The target is an anti-sigma factor antagonist from Streptomyces.

Target sequence: MIQPRPLTVDHTSDRRGTLLTLCGELDYEATGCVQEALRHVRLSAGERLVLDLSAVTFCDSNGVTLLVGAHRTARAQDADLAVTGLLPPVAKVLRITGLDTVLAVYGTPEEAFADVP

Starting nanobody (the binder), numbered sequentially: EVQLQASGGGFVQPGGSLRLSCAASGYIFSDFAIGWFRQAPGKEREFVSAISASSSGSTYYADSVKGRFTISRDNSKNTVYLQMNSLRAEDTATYYCAPAVLLDGKIINLEFKYWGQGTQVTVSS

A model of the two together, with the target as the first chain:
């Protein structure tokens, strides 16, 4: 029996940007949910999009592509992307792909918003 | 489904040359950078070279191959080539090609789990 595993995304506004809190697995089935959330992201120049991944337990090649899309969404609005709360399996994926050399990584959303350039 | 097929490997003496090909099938070739990666037995896979999707064809090389390898792209054939000159024993590996993207001047490998078949390059006396 295949159990449904929909990823969820909560949107929260911050004075210095936007927080998206993700819960579940970053895979092909997450594509629609993540893309819809990104369509609603509005950022001013210099602000930050922060993805809290502390409840994200899995990331495959589709998930990497979604993170690339999130980065591009932020850059298109003259903002940047930070990720937080990486669990070991996801942190490994970011390291292997090289994404950790591009994305800002923090322990918590509070740290990510405190360090906005 | 996108398939990237690497070919052109073989046996060569040190100082020799080989040209590898990466042919795309079922793939929108112009939308992605293409990267070459290699893995020797018992070692981790490492980046070798990449070429961007743009018509300018920006190229990127690992320090260990810079000046010896040249990457090129033929969009009319949906193919990326890696010309490998002045080959050394340390270049012995299975070579793989994979789609990539360029973010902030860095090459991000989009495939890290299912690489498909590679092509073996063996440099030995």
């Amino acid at each position: 029996m295949i159990q449904p595993r929909p990823l969820t995304v909560d949107h929260t506004s911050d004075r210095r940007g936007t927080l998206l809190t993700l819960c579940g697995e970053l895979d092909y089935e997450a594509t629609g949910c993540v893309q819809e959330a990104l369509r609603h992201v509005r950022l001013s120049a210099g602000e930050r999009l922060v993805l809290d991944l502390s409840a994200v337990t899995f990331c495959d090649s589709n998930g990497v592509t979604l993170l690339v899309g999130a980065h591009r969404t932020a850059r298109a609005q003259d903002a940047d992307l930070a990720v937080t709360g990486l669990l070991p399996p996801v942190a490994k994926v970011l390291r292997i792909t090289g994404l950790d050399t591009v994305l800002a990584v923090y322990g918590t959303p509070e740290e990510a918003f405190a360090d906005v350039p | 489904e996108v398939q990237l097929q690497a070919s052109g490997g073989g046996f060569v003496q040190p100082g020799g040359s080989l040209r590898l090909s990466c042919a795309a099938s079922g793939y929108i070739f112009s939308d992605f950078a293409i990267g070459w990666f290699r893995q020797a037995p018992g070692k981790e896979r490492e980046f070798v070279s990449a070429i961007s999707a743009s018509s300018s064809g920006s190229t990127y090389y690992a320090d260990s191959v810079k000046g010896r390898f040249t990457i090129s792209r033929d969009n009319s054939k949906n193919t990326v080539y890696l010309q490998m000159n002045s080959l050394r024993a340390e270049d012995t590996a299975t070579y793989y090609c994979a789609p990539a993207v360029l973010l902030d001047g860095k090459i991000i490998n989009l495939e890290f789990k299912y690489w498909g078949q590679g092509t073996q390059v063996t440099v030995s006396s």

All structures and binding effects here are computed, and confirming them would take experiments.

## Mutant 1

Might the D104V, I107Q mutant be expected to bind more poorly than the starting design, its parent?

Prediction: Yes, poorer binding is expected. The binder's CDR3 loop trades an acid for a hydrophobic residue, and a hydrophobic residue for an amide. Neither design settles into a reliable pose, so contacts cannot say why. The parent stays.

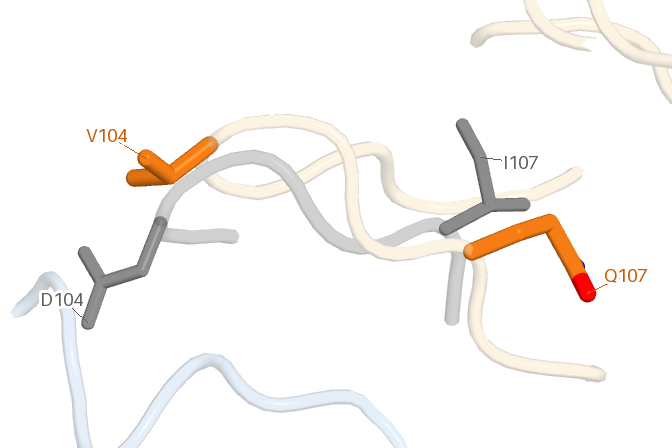
D104V and I107Q, with the old binder laid onto the new pose and no target residue near enough to draw (throughout, old side chains are gray, new ones orange and target residues blue). The close-ups each come from a single predicted structure, whose polar contacts are dashed; the text goes by what most predictions agree on, which may be fewer bonds.

## Mutant 2

Does L103F gain or lose affinity for the target?

Prediction: It loses affinity. An aromatic ring replaces leucine in CDR3, but placement on the target remains uncertain, leaving the loss unexplained. Leu103 is kept.

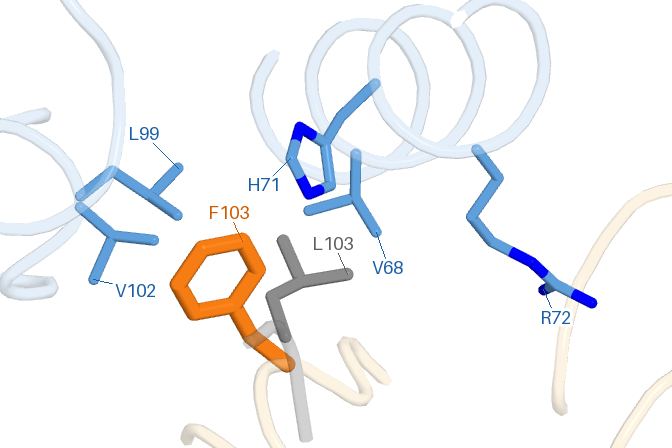
L103F with target Val68, His71, Arg72, Leu99 and Val102.

## Mutant 3

Is A33F likely to improve, impair or maintain binding?

Prediction: It likely improves binding. The binder now takes a definable pose, although Phe33, in CDR1, makes no consistent target contact. The larger side chain may act indirectly, perhaps by supporting CDR3. This mutant becomes the parent.

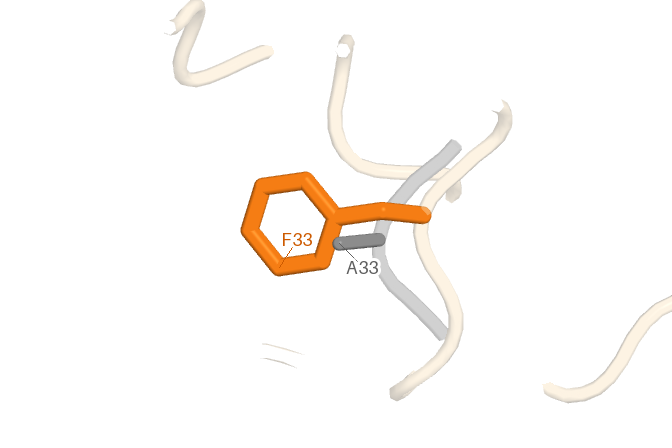
A33F, with no target residue near enough to draw.

## Mutant 4

Is the I108N, L110F mutant worse at binding than the parent?

Prediction: Yes, far worse. In the parent's CDR3, Ile108 rests against target Thr97, Gly98 and Leu99, and the Leu110 backbone hydrogen-bonds to target Ser61. The mutant has no reliable pose. A polar amide may suit the first site poorly, or a ring may crowd the second. Both mutations are dropped.

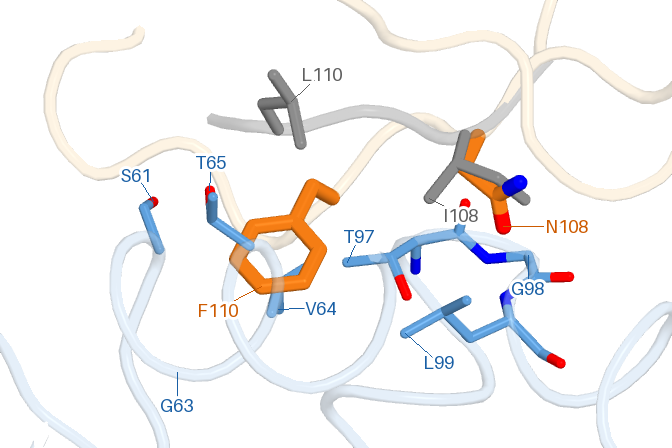
I108N and L110F laid onto the parent's pose, with target residues including Ser61, Val64, Thr65, Thr97 and Leu99.

## Mutant 5

Should we expect K113D to weaken binding?

Prediction: No, it should bind better. Lys113 in CDR3 has no lasting target contact, whereas Asp113 sits against target Ser61 and hydrogen-bonds to both its side chain and backbone. A short carboxylate is a good acceptor for such donors, which probably explains the gain. K113D is carried forward.

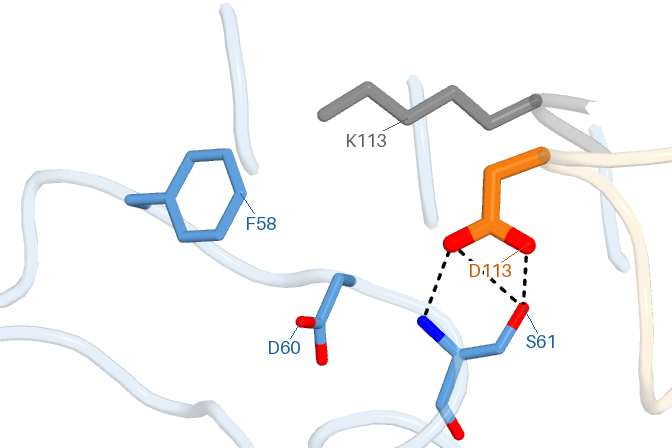
K113D with target Phe58, Asp60 and Ser61.

## Mutant 6

Does the I108L, E111L mutant gain or lose affinity?

Prediction: It loses a great deal. In CDR3, Leu108 keeps target Gly98 and Leu99 but gives up Thr97, while position 111 only grazes target Ser61 with either residue. Binder Val101 also leaves target Val68, and binder Lys106 meets target Thr101. The loop seems to shift, though this pair cannot show which mutation is responsible. The parent stays.

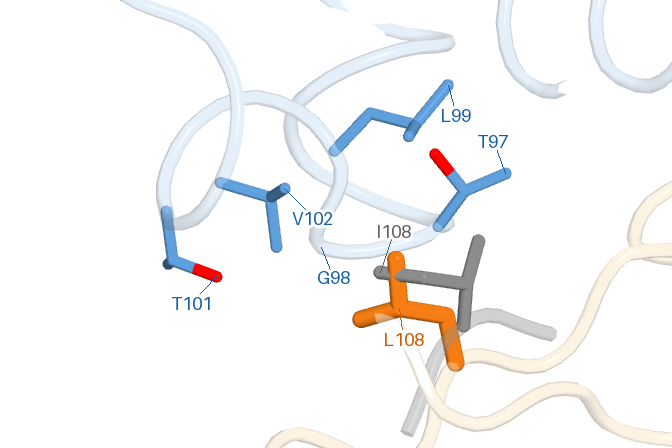
I108L with target Thr97, Gly98, Leu99, Thr101 and Val102.

## Mutant 7

Would L110M improve, impair or maintain binding?

Prediction: It likely improves binding. Leu110 in CDR3 offers a backbone hydrogen bond to target Ser61; Met110 instead lies against target Val64, Thr65 and Val68. Its flexible, unbranched side chain plausibly fits this largely nonpolar helical surface better. L110M joins the parent.

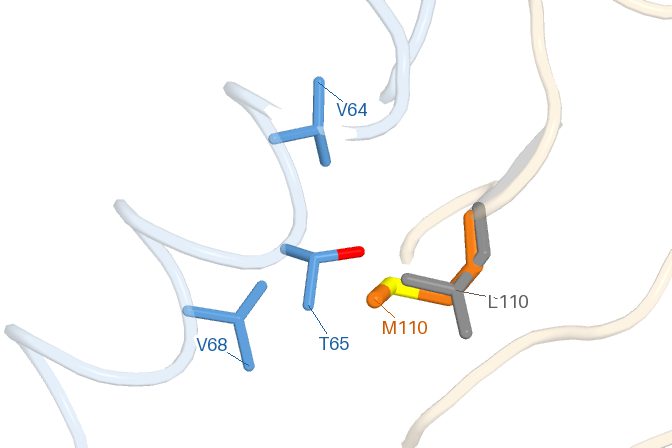
L110M with target Val64, Thr65 and Val68.

## Mutant 8

Does D104E bind less well than the parent?

Prediction: No, it is about equivalent. Either acid at this CDR3 position forms a salt bridge with target Arg75 and touches target Val102. The longer glutamate leans on target His71 instead of hydrogen-bonding to it. The preserved charge pair may matter more than length. Asp104 stays.

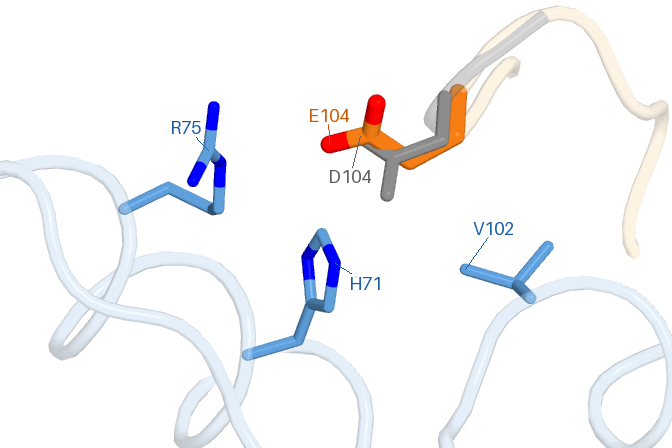
D104E with target His71, Arg75 and Val102.

## Mutant 9

Might L102F be expected to bind more poorly?

Prediction: Yes, poorer binding is expected. Leucine and phenylalanine at this CDR3 position both merely brush target Arg72, so the contacts offer no explanation. Leu102 is retained.

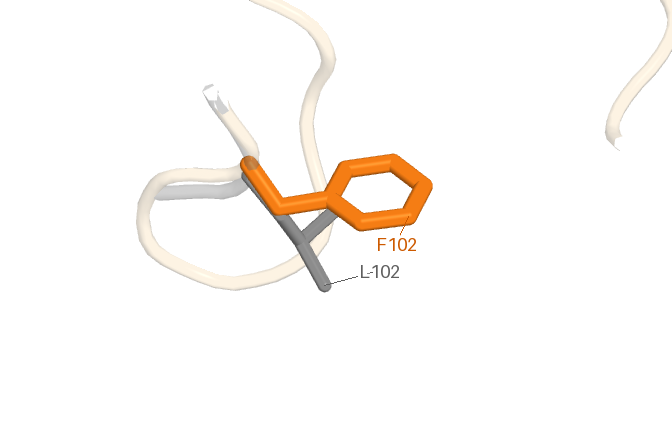
L102F, with no target residue near enough to draw.

## Mutant 10

Is affinity gained or lost with D113K?

Prediction: It is lost. Restoring lysine removes this residue's hydrogen bonds and packing with target Ser61. Binder Phe112 also loses its backbone bond to that serine, while binder Asp104 gains packing against target His71. Asp113 lies near the like-charged target Asp60, but its hydrogen bonds apparently outweigh any repulsion. Asp113 stays.

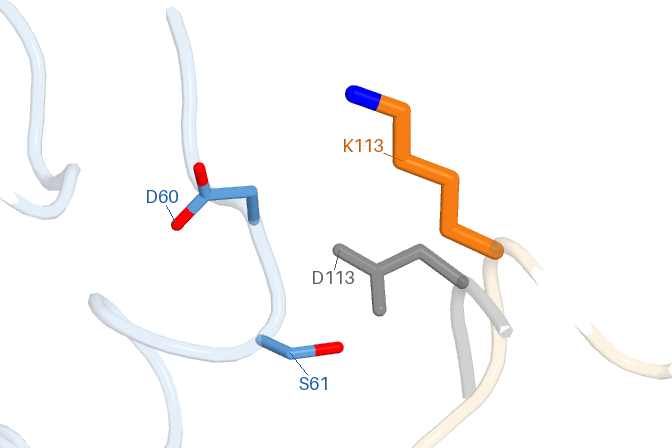
D113K with target Asp60 and Ser61.

## Mutant 11

Is I108G likely to improve, impair or maintain binding?

Prediction: It likely impairs binding severely. Glycine removes the side chain that covers target Thr97, Gly98 and Leu99, and no dependable pose remains. Lost packing and a more flexible CDR3 could both contribute. The parent is unchanged.

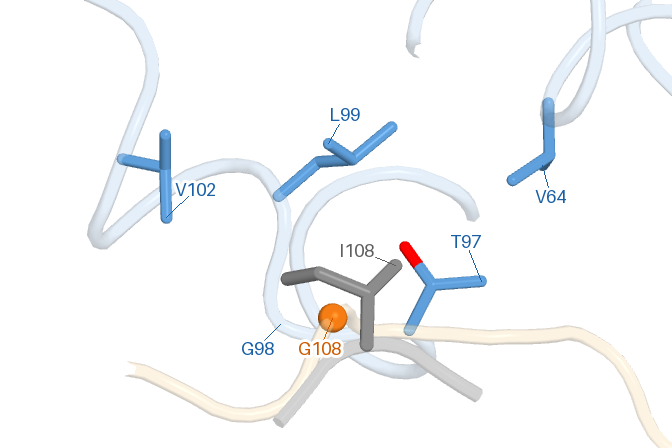
I108G laid onto the parent's pose, with target Val64, Thr97, Gly98, Leu99 and Val102.

## Mutant 12

Is I108L, on its own, worse at binding than the parent?

Prediction: Yes, far worse. Leu108 touches target Gly98, Leu99 and now Val102, but again misses Thr97. The binder also loses the Glu44 salt bridge to target Arg95 and the backbone hydrogen bonds from Asn109 to target Thr97 and from Phe112 to target Ser61, although its Glu111 gains a bond to Ser61.

Leucine is as large and about as hydrophobic as isoleucine, so shape seems decisive: isoleucine's branch next to the backbone may hold the loop in register. Ile108 stays.

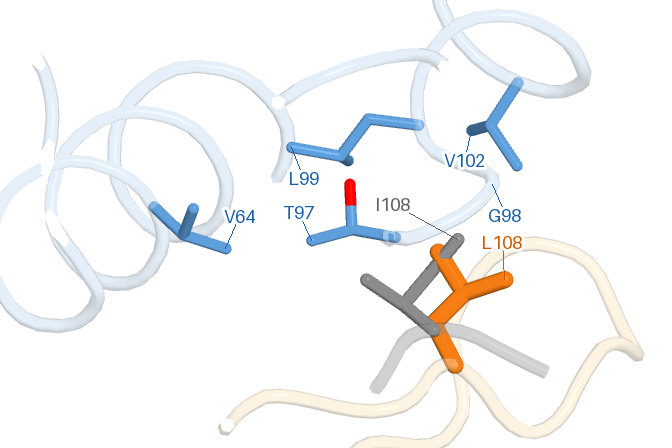
I108L with target Val64, Thr97, Gly98, Leu99 and Val102.

## Mutant 13

Should N109D be expected to weaken binding?

Prediction: No, binding should be similar. This CDR3 residue keeps its main-chain hydrogen bond with target Thr97, which needs no particular side chain, and adds packing there. Binder Glu44 gains contact with target Lys92 and Ile96, while binder Phe112 loses its backbone bond to target Ser61. These changes may offset each other. Asn109 is kept.

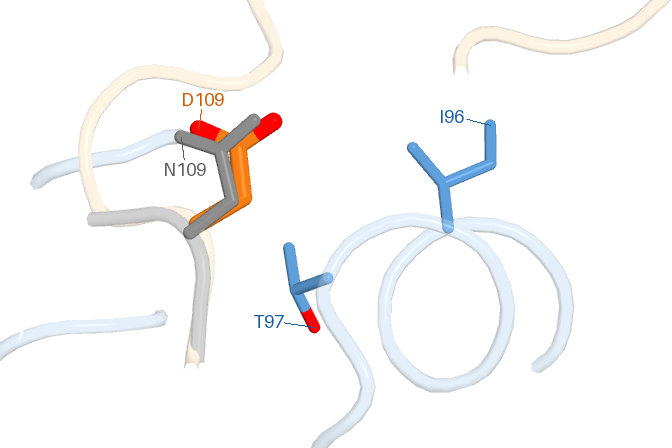
N109D with target Ile96 and Thr97.

## Mutant 14

Does the F32Y, A53V mutant gain or lose affinity?

Prediction: It gains affinity. Position 32 in CDR1 adds a hydroxyl and position 53 in CDR2 adds bulk, yet neither holds a target contact before or after. Any benefit is presumably indirect and cannot be assigned to one mutation. Both are carried forward.

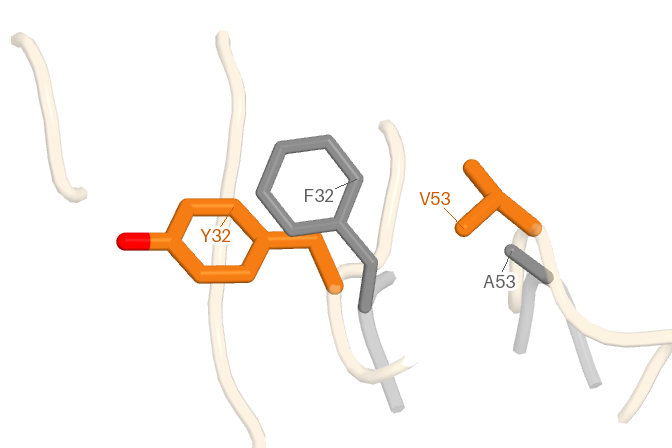
F32Y and A53V, with no target residue near enough to draw.

## Mutant 15

Would I108R with F112M improve, impair or maintain binding?

Prediction: The pair likely impairs binding greatly. In the parent's CDR3, Phe112 nestles among target Asp60, Ser61, Val64, Val93, Ile96 and Thr97. The mutant removes that ring, puts a long, charged side chain in place of Ile108, and has no trustworthy pose. Either mutation could disrupt the nonpolar packing. Neither is kept.

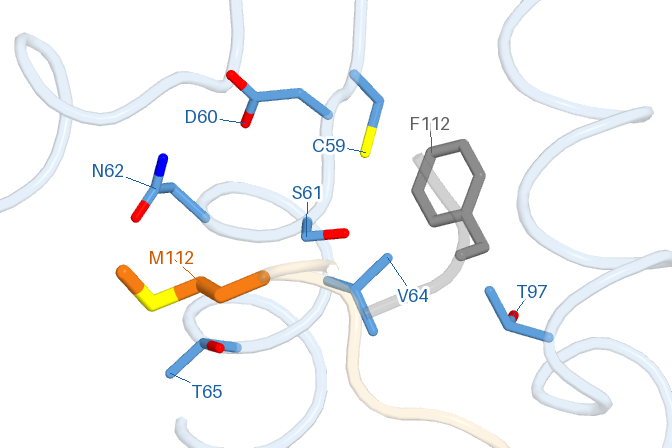
F112M laid onto the parent's pose, with target residues including Asp60, Ser61, Val64 and Thr97.

## Mutant 16

Is the N109T, E111Q mutant a poorer binder than the parent?

Prediction: Yes, much poorer. In CDR3, Thr109 keeps the main-chain bond to target Thr97 and adds packing there, Gln111 skims target Ser61 as glutamate does, and Ile108 gains contact with target Val102. These contacts do not account for the drop. The parent stays.

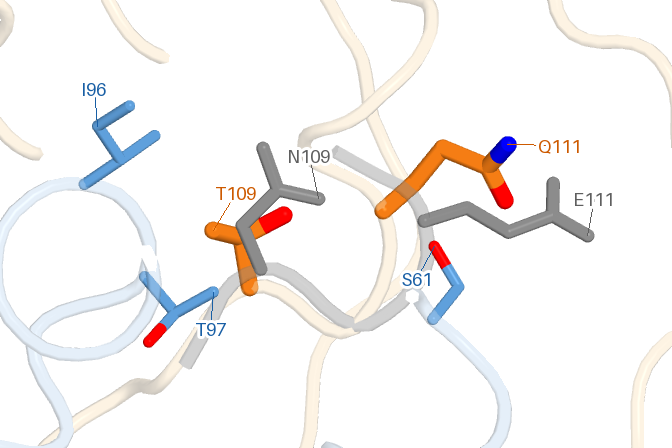
N109T and E111Q with target Ser61, Ile96 and Thr97.

## The best design

Mutant 14 is the overall best, carrying F32Y, A33F, A53V, L110M and K113D. It is predicted to bind far better than the starting design, with moderate confidence in the modelled interface.

Final sequence: EVQLQASGGGFVQPGGSLRLSCAASGYIFSDYFIGWFRQAPGKEREFVSAISVSSSGSTYYADSVKGRFTISRDNSKNTVYLQMNSLRAEDTATYYCAPAVLLDGKIINMEFDYWGQGTQVTVSS

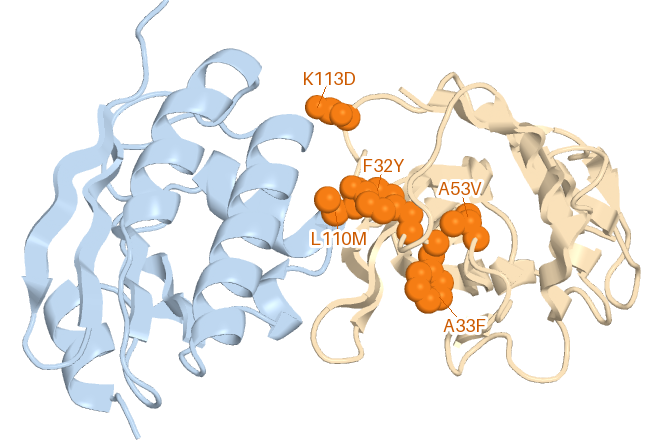
The final complex, with the target pale blue, the binder pale orange and side chains that differ from the start as orange spheres.

## What this target wants

The predictions favor a CDR3 that lays nonpolar side chains across the target's helices: Ile108 on target Thr97 to Leu99, a flexible Met110 on target Thr65 and Val68, Leu103 on target Val68, His71 and Val102, and Phe112 between target Val64 and Ile96, though that ring is never tested alone.

Polar contacts complete the modelled interface. Binder position 113 favors aspartate, accepting hydrogen bonds from target Ser61, and position 104 takes either acid opposite target Arg75. Binder Asn109 bonds to target Thr97 through its backbone and tolerates aspartate, while framework Glu44 pairs with target Arg95. Outside the interface, Phe33 and the Tyr32, Val53 pair are also favored.

Above all, the predictions argue against replacing binder Ile108, even with leucine. They also disfavor lysine at 113, phenylalanine at 102 or (judged before a pose emerged) 103, and the tested double mutations that replace Glu111.